Substitutions in a nanobody against a Brucellaceae NYN domain-containing protein

Target (NYN domain-containing protein, possibly a single domain of it): MPSTFHTQKCCVLLDGNYVDRLSRHLRFDFIQFQEFMNRRYLVSNYIYYSTVPYSDDEFPKRRLLDWLSYNGFIVREKFESRHQHRNRLDSSSDLSLDIAVCALETCDHLDGILFVTNDTDMLAAISELQRRSKWVALAGELGRSEIGISEDLRRAADLCLPIDAIFNDGLRERSPDPVAG

Starting nanobody (numbered sequentially, like the target): QVQLQESGGGLVQAGGSLRLSCAASGNTFSAFDMGWYRQAPGKERELVASILTSGITNYADSVKGRFTISRDNAKNTVYLQMNSLKPEDTAVYYCAAAIPPGPFSTTFYEEDVVYWGQGTQVTVSS

A model of the two together, with the target as the first chain:
């Protein structure tokens, strides 16, 4: 029987710094991701957060952000401060606060939120969303690796989606080979 | 990528028992709902048993009380204990891994399967 999950409304929030790190290890197919989610949920918005350099220096990711905005994503840009730009410190954790605030501001109309992130700073947001009776899903790398979603996050979320399996969904064979060997 | 490898099949007399194992490669096994399917020649593939990430199990009516599905997430393995086997249980048995369709789901759907095993033959002689 086909799923009835189209009655569940959710918003998808992507930490672009995490997506960039995942993209070093797999091809992150944004269209296939949308197709996977849209088959299962009523997704109100896909919101992609990205840091953007302070200066007018070359920003190769600009092409991706433009493409995303024309292909069903709301792109939210967080410009590096002058201090962060000069310091070269990793600013990836800066997106988590913005993402958490967005989730809490929008959740009233939703049944749940899906985050594409591995940042443990999201634990408080997960707990608060759940206290408001909203389910929380995480998508990302579930293996034991630097980019992996931690055990603490996996235990906190209501659902964890292994991101590589999402991208295999459209390529799988429906009928296994009946001949062994 | 996850690969599923079944083992434990073979020839057994009616009334006998077999235990199928399905070992998953990789370290994401605990995120998947797991199922056992079977397909006899000329018949449609059917879901025999499933065990969700939540631990909820479901069985086809034809095997209830005789088959037990279990999983060991530490060993990345799902099992099918098959007791009181009948000739009608003769089939190729396939392991399947599915992405859960949503939080709190209680149902295993074939449309959510993303990995299939190669199958293991079970033959029950009278």
């Amino acid at each position: 029987m086909p799923s009835t999950f189209h009655t569940q409304k959710c918003c998808v929030l992507l930490d672009g710094n995490y997506v960039d790190r995942l993209s070093r290890h797999l091809r992150f197919d944004f269209i296939q991701f949308q197709e996977f989610m849209n088959r299962r949920y009523l997704v109100s918005n896909y919101i992609y957060y990205s840091t953007v350099p302070y200066s007018d220096d070359e920003f190769p990711k600009r092409r991706l952000l433009d493409w995303l905005s024309y292909n069903g994503f709301i792109v939210r840009e967080k410009f590096e401060s002058r201090h962060q730009h000069r310091n070269r410190l990793d600013s990836s954790s800066d997106l988590s606060l913005d993402i958490a605030v967005c989730a809490l501001e929008t959740c009233d109309h939703l049944d749940g939120i899906l985050f594409v992130t591995n940042d443990t700073d999201m634990l408080a947001a997960i707990s608060e969303l759940q206290r408001r009776s909203k389910w929380v899903a995480l998508a990302g790398e579930l293996g034991r690796s630097e980019i992996g979603i931690s055990e603490d996050l996996r235990r906190a979320a209501d659902l964890c989606l292994p991101i590589d399996a999402i991208f295999n969904d459209g390529l799988r064979e429906r009928s296994p080979d009946p001949v062994a060997g | 990528q996850v690969q599923l490898q079944e083992s434990g099949g073979g020839l057994v007399q009616a009334g006998g028992s077999l235990r199928l194992s399905c070992a998953a490669s990789g370290n994401t096994f605990s995120a998947f709902d797991m199922g056992w399917y079977r397909q006899a020649p000329g018949k449609e593939r059917e879901l025999v048993a499933s065990i969700l990430t939540s631990g909820i199990t479901n069985y086809a009516d034809s095997v209830k009380g005789r088959f037990t599905i279990s999983r060991d997430n530490a060993k990345n393995t799902v099992y099918l204990q098959m007791n009181s086997l009948k000739p009608e249980d003769t089939a190729v048995y396939y392991c399947a891994a599915a992405i859960p369709p949503g939080p709190f789901s209680t149902t295993f759907y074939e449309e959510d399967v993303v990995y299939w095993g190669q199958g293991t033959q079970v033959t029950v002689s009278s």

All structures, and whether each change helps or hurts binding, are computed predictions that no measurement has confirmed.

1. The first mutant combines p.Thr28Ser in CDR1 with p.Phe104Arg in CDR3. In the starting nanobody, Thr28 rests against target Leu142 and Phe104 against target Asp158. The modelled interface is essentially unchanged, so the starting design remains the current lead. Ser28 keeps Leu142 and also touches target Pro162. Arg104 could in principle pair with Asp158, yet it finds no consistent partner. The two substitutions may each be neutral, or they may offset one another.

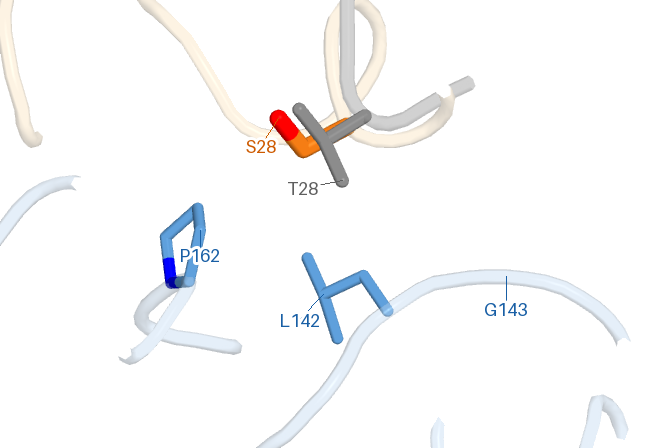
The p.Thr28Ser substitution near target Leu142, Gly143 and Pro162, with the old side chain gray, the new one orange and target residues blue. In every panel, a dashed line is a polar contact in that particular model; some don't hold up in repeat predictions, and the text doesn't count them.

2. Two CDR3 substitutions come together, p.Ile99Tyr and p.Val114Asp. Ile99 sits against a nonpolar target patch of Phe36, Ala165 and Ile166, while Val114 touches target Asp169. The pair is predicted to weaken binding severely and is dropped. No reliable binding arrangement emerges, so there are no new contacts to interpret. Tyrosine may be too large for the patch, and aspartate may be repelled by Asp169, but neither can be singled out.

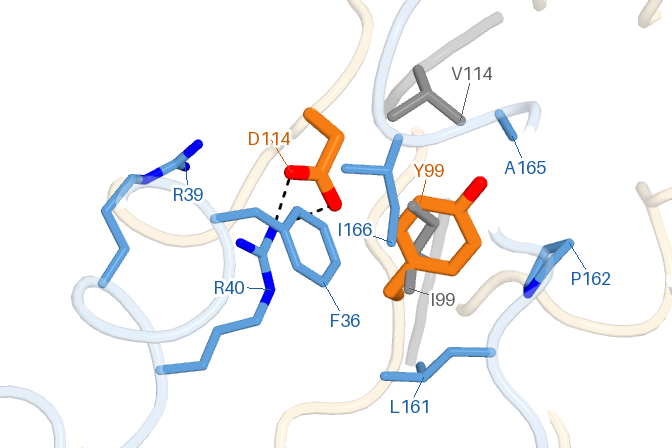
The p.Ile99Tyr and p.Val114Asp substitutions, with target residues including Phe36, Arg40, Ala165 and Ile166.

3. In p.Val114Trp, the small branched side chain beside target Asp169 becomes a large aromatic one. The modelled interface deteriorates, and valine stays. Trp114 lies against target Arg172 and forms a main-chain hydrogen bond with Glu173, and the nanobody framework gains contacts with target Ser175 and Pro178. However, nanobody Gln1, Phe32 and Ile99 lose their contacts with target Asp164, Ala165 and Ile166, respectively. Accommodating the indole ring seems to cost more around Ala165 than it earns along the target's C-terminal loop.

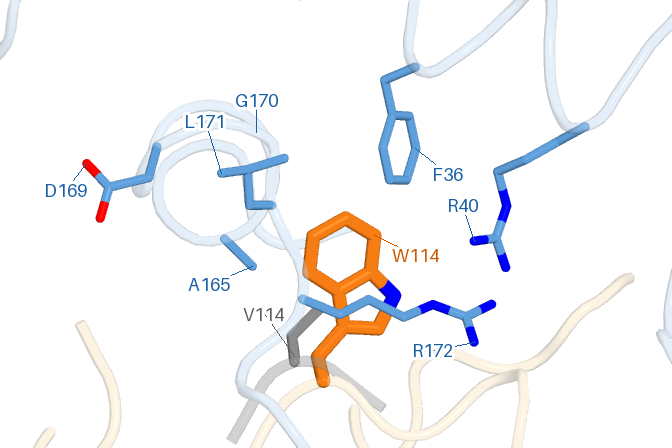
The p.Val114Trp substitution, with target residues including Ala165, Asp169 and Arg172.

4. This mutant pairs p.Thr28Ser with p.Pro101Ala. Thr28 touches target Leu142, while Pro101, in CDR3, leans on target Phe5 and hydrogen-bonds through its backbone to Tyr41. The combination is expected to help, and both substitutions enter the current lead. Ser28 still meets Leu142, Ala101 only grazes target Phe5, Arg40 and Tyr41, and nanobody Tyr115 loses its hydrogen bond to target Asn168. These contacts do not explain the gain. Removing a proline may let CDR3 relax, although neither substitution is tested alone.

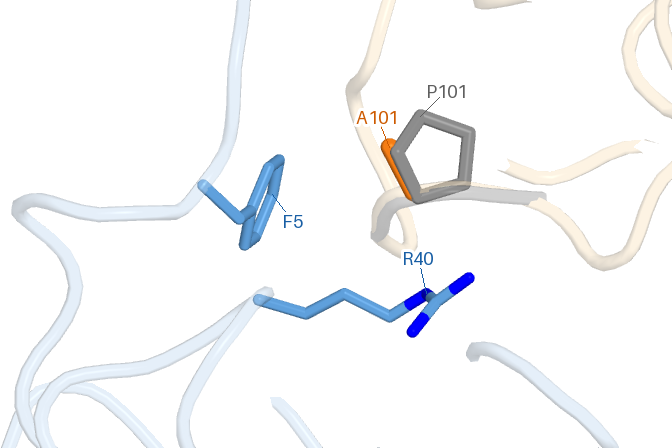
The p.Pro101Ala substitution beside target Phe5 and Arg40.

5. The substitution p.Phe104Tyr adds a hydroxyl to a CDR3 ring that, in the current lead, lies against target Trp135. Predicted binding hardly moves, and phenylalanine is retained. Tyr104 makes the same contact with Trp135, which suggests that the ring is accommodated as before and the hydroxyl adds little.

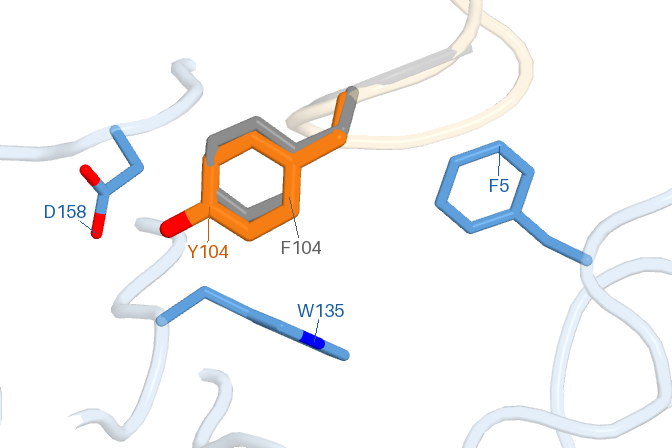
The p.Phe104Tyr substitution near target Phe5, Trp135 and Asp158.

6. With p.Val114Tyr, an aromatic ring replaces the valine, which now touches target Leu171. This is expected to hurt, so the current lead stands. Tyr114 spreads across target Ala165, Asp169 and Arg172, and the backbone of nanobody Glu111 gains a hydrogen bond to Arg172. Meanwhile, Ser30 in CDR1 loses its hydrogen bond to target Arg154. As with tryptophan, local gains come with a loss elsewhere, suggesting that bulk here disturbs how the nanobody sits.

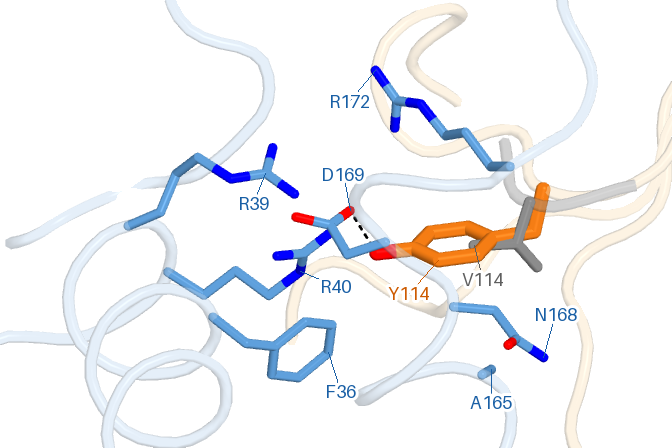
The p.Val114Tyr substitution, with target residues including Ala165, Asp169 and Arg172.

7. Next, p.Tyr109Arg puts a positive charge in CDR3 where a tyrosine rests on target Thr4. The modelled interface is neither better nor worse, and the substitution is not adopted. Arg109 ends up near target Arg40, which carries the same charge. The lack of a clear penalty suggests a forgiving position, perhaps exposed enough for water to screen the repulsion.

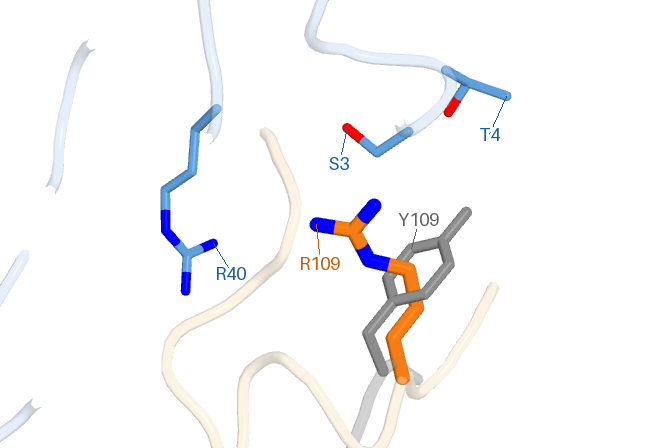
The p.Tyr109Arg substitution near target Ser3, Thr4 and Arg40.

8. The substitution p.Asp112Arg reverses the charge of a CDR3 residue that forms a salt bridge with target Arg40. Predicted binding weakens drastically, and Asp112 stays. The mutant cannot be placed on the target with any certainty. The likely reason is that an attractive pair gives way to repulsion between arginines, with a longer side chain to fit as well.

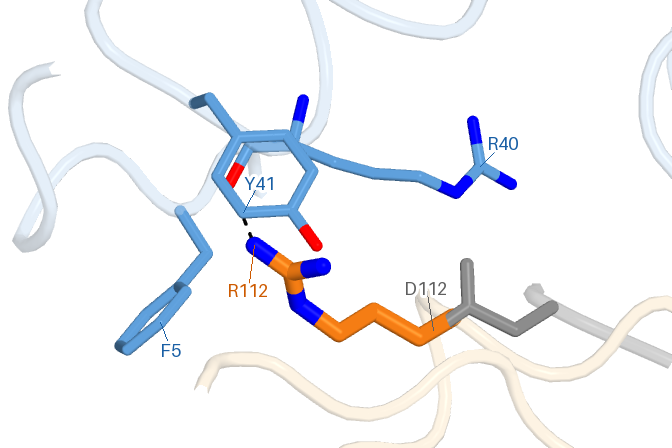
The p.Asp112Arg substitution near target Phe5, Arg40 and Tyr41.

9. In p.Ser105Ala, a CDR3 serine touching target Phe5 loses its hydroxyl. The substitution is expected to make little difference and is left out. Ala105 has no lasting contact with the target, while nanobody Val114 regains target Asp169 and Tyr115 recovers its hydrogen bond to Asn168. Either the serine contributes little or these gains compensate.

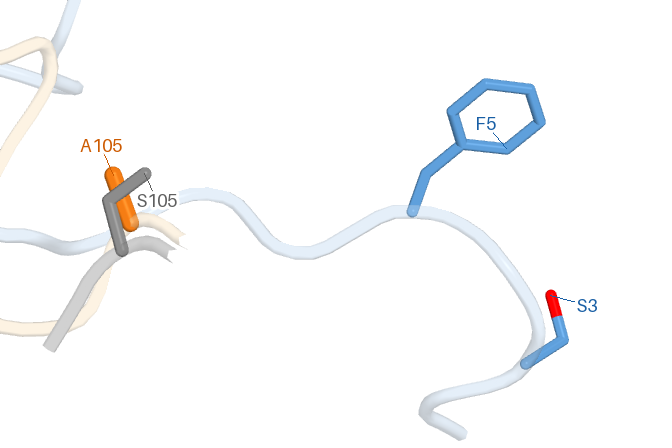
The p.Ser105Ala substitution near target Ser3 and Phe5.

10. The mutant p.Tyr109Val shortens the side chain that lies on target Thr4. The modelled interface holds about level, leaving the current lead in place. Val109 merely brushes target Met1. Together with the arginine result, this suggests that the tyrosine's contact with Thr4 is dispensable in this lead.

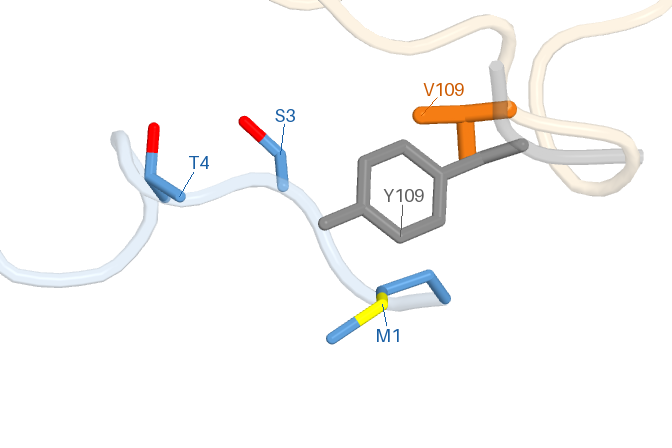
The p.Tyr109Val substitution near target Met1, Ser3 and Thr4.

11. Here p.Ser28Thr restores the original CDR1 residue, alongside p.Ile99Pro. Ser28 touches target Leu142, and Ile99 contacts target Phe36 and Ala165. The mutant is predicted to weaken binding and is set aside. Thr28 keeps Leu142, whereas Pro99 retains Phe36 but loses Ala165. Proline may cover the nonpolar patch less well and constrain the loop, though the threonine could share the responsibility.

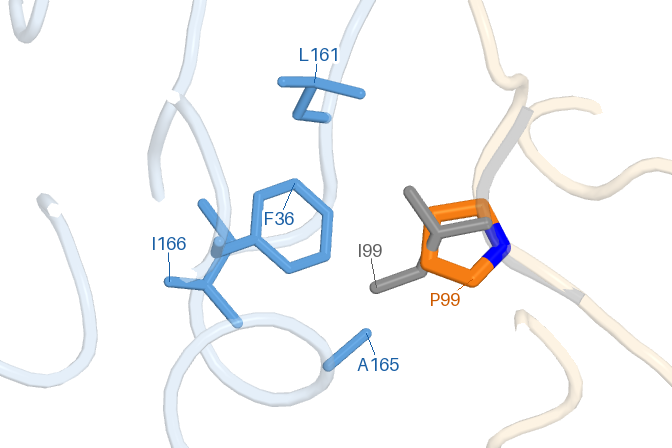
The p.Ile99Pro substitution beside target Phe36, Leu161, Ala165 and Ile166.

12. The substitution p.Gly102Gln adds a side chain at a CDR3 position that only skims target Phe5, Tyr41 and Leu159. The modelled interface improves, and Gln102 joins the current lead. The glutamine settles against Phe5. Elsewhere, nanobody Ala31 reaches target Leu142, Ile99 reaches Pro162, and Tyr115 again hydrogen-bonds to Asn168. Glutamine probably fills space that glycine leaves empty, and it may also steady the loop.

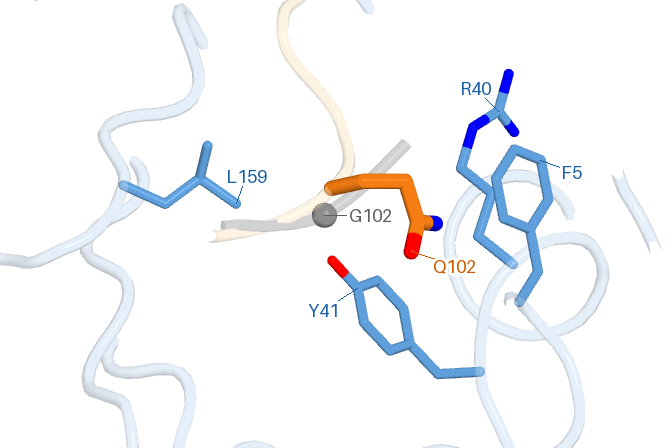
The p.Gly102Gln substitution near target Phe5, Arg40, Tyr41 and Leu159.

13. In p.Pro100Arg, a long, positively charged side chain replaces the CDR3 proline resting on target Leu159. This is predicted to strengthen binding, and the mutant becomes the current lead. Arg100 keeps Leu159, hydrogen-bonds to the backbone of target Asp158, and uses its own backbone to bond with target Tyr41. The nanobody shifts: its Ser28 meets target Pro162 and Ala31 trades Leu142 for Cys160, while Ile99 leaves Ala165 and Ile166 and gains a backbone hydrogen bond to Arg40. Arginine plausibly suits this site because its aliphatic stem can cover the leucine while its tip donates hydrogen bonds.

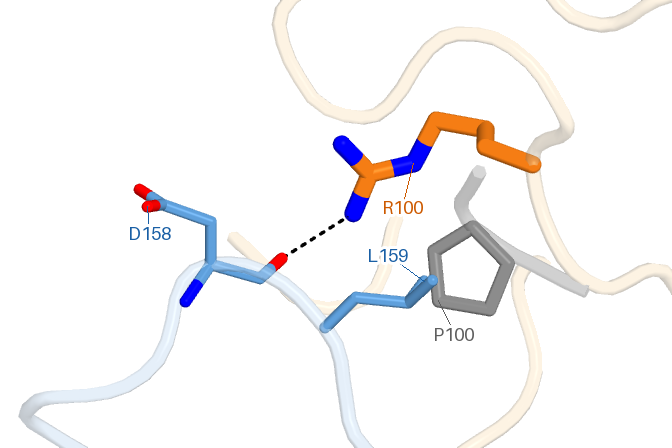
The p.Pro100Arg substitution beside target Asp158 and Leu159, with the previous nanobody laid onto the new pose.

14. The mutant p.Ala101Tyr enlarges a residue that now sits against target Thr4 and Phe5. The modelled interface deteriorates sharply, so alanine is kept. Tyr101 hydrogen-bonds to the backbone of Thr4, lies against target Arg40 and Tyr41, and bonds to Tyr41 through its own backbone. But the nanobody moves, and CDR1 pays: Ser28 loses target Pro162, and Ala31 loses Cys160 and Pro162. The ring appears to make room for itself by levering CDR1 away from those residues.

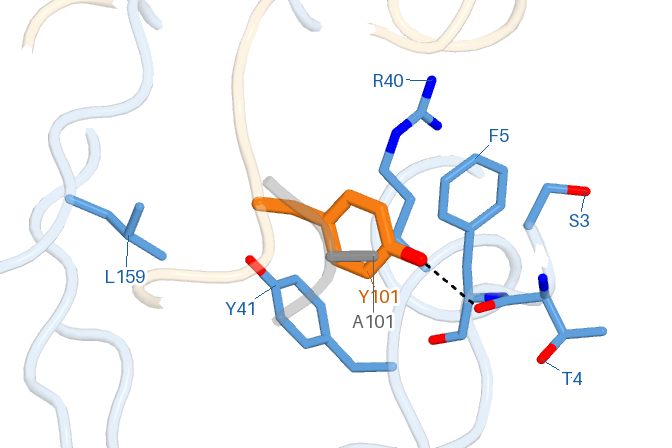
The p.Ala101Tyr substitution, with target residues including Thr4, Phe5, Arg40 and Tyr41.

15. This mutant combines p.Ser28Thr with p.Tyr109Thr. Ser28 touches target Pro162, and Tyr109 touches target Thr4. The pair is expected to hurt badly, and neither substitution is kept. Thr28 returns to target Leu142, and Thr109 has no stable partner. As the nanobody shifts, its Ala31 loses target Cys160 and Pro162, and Ile99 gives up its Arg40 hydrogen bond to return to Ala165 and Ile166. Much of the rearrangement seen with Arg100 is thus undone. Earlier tolerance at position 109 casts suspicion on the extra methyl of Thr28, but that tolerance was seen before the pose changed, so the cause remains open.

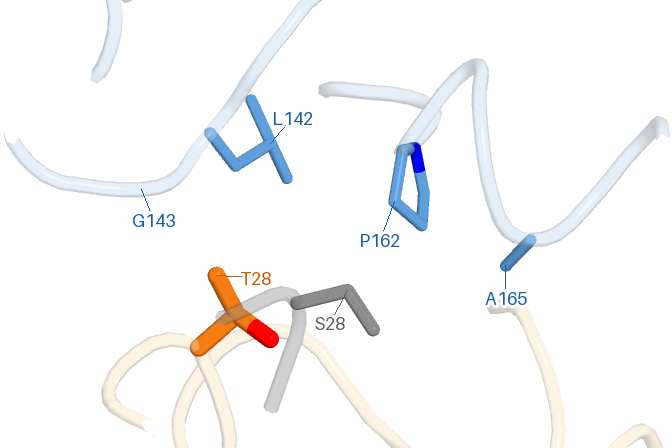
The p.Ser28Thr substitution near target Leu142, Gly143, Pro162 and Ala165.

The best design overall is mutant 13, which carries p.Thr28Ser, p.Pro100Arg, p.Pro101Ala and p.Gly102Gln. Its modelled interface is confidently predicted and much better than that of the starting nanobody.

Final nanobody: QVQLQESGGGLVQAGGSLRLSCAASGNSFSAFDMGWYRQAPGKERELVASILTSGITNYADSVKGRFTISRDNAKNTVYLQMNSLKPEDTAVYYCAAAIRAQPFSTTFYEEDVVYWGQGTQVTVSS

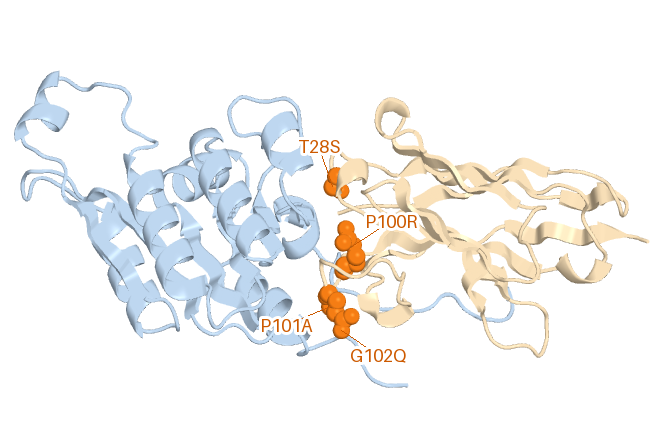
The whole final complex, with the target pale blue, the nanobody pale orange and the side chains that differ from the start as orange spheres.

Against this target, the predictions favor an interface carried mainly by CDR3. Position 99 appears to suit a branched aliphatic residue, with isoleucine covering target Phe36, Leu159 and Leu161, although its alternatives appear only in double mutants. Arginine at 100 bridges target Asp158, Leu159 and Tyr41. Position 101 is best kept small beside target Thr4 and Phe5, while glutamine at 102 ends up touching target Thr4 and Gln8 and hydrogen-bonding to Thr7. Nanobody Pro103 and Phe104 lie against target Trp135, and tyrosine serves about equally at 104. Aspartate is favored at 112, where in the final model it hydrogen-bonds to target Thr4 and, through its backbone, to Arg40. In CDR1, the small Ser28 and Ala31 fit against target Pro162, with Ala31 also reaching Cys160.

The predictions argue against arginine at 112, tyrosine at 101 and large aromatics at 114, whereas positions 105 and 109 look tolerant in an earlier lead. Above all, they favor side chains that add contact without displacing the rest of the nanobody from the target's surface around Cys160 and Pro162.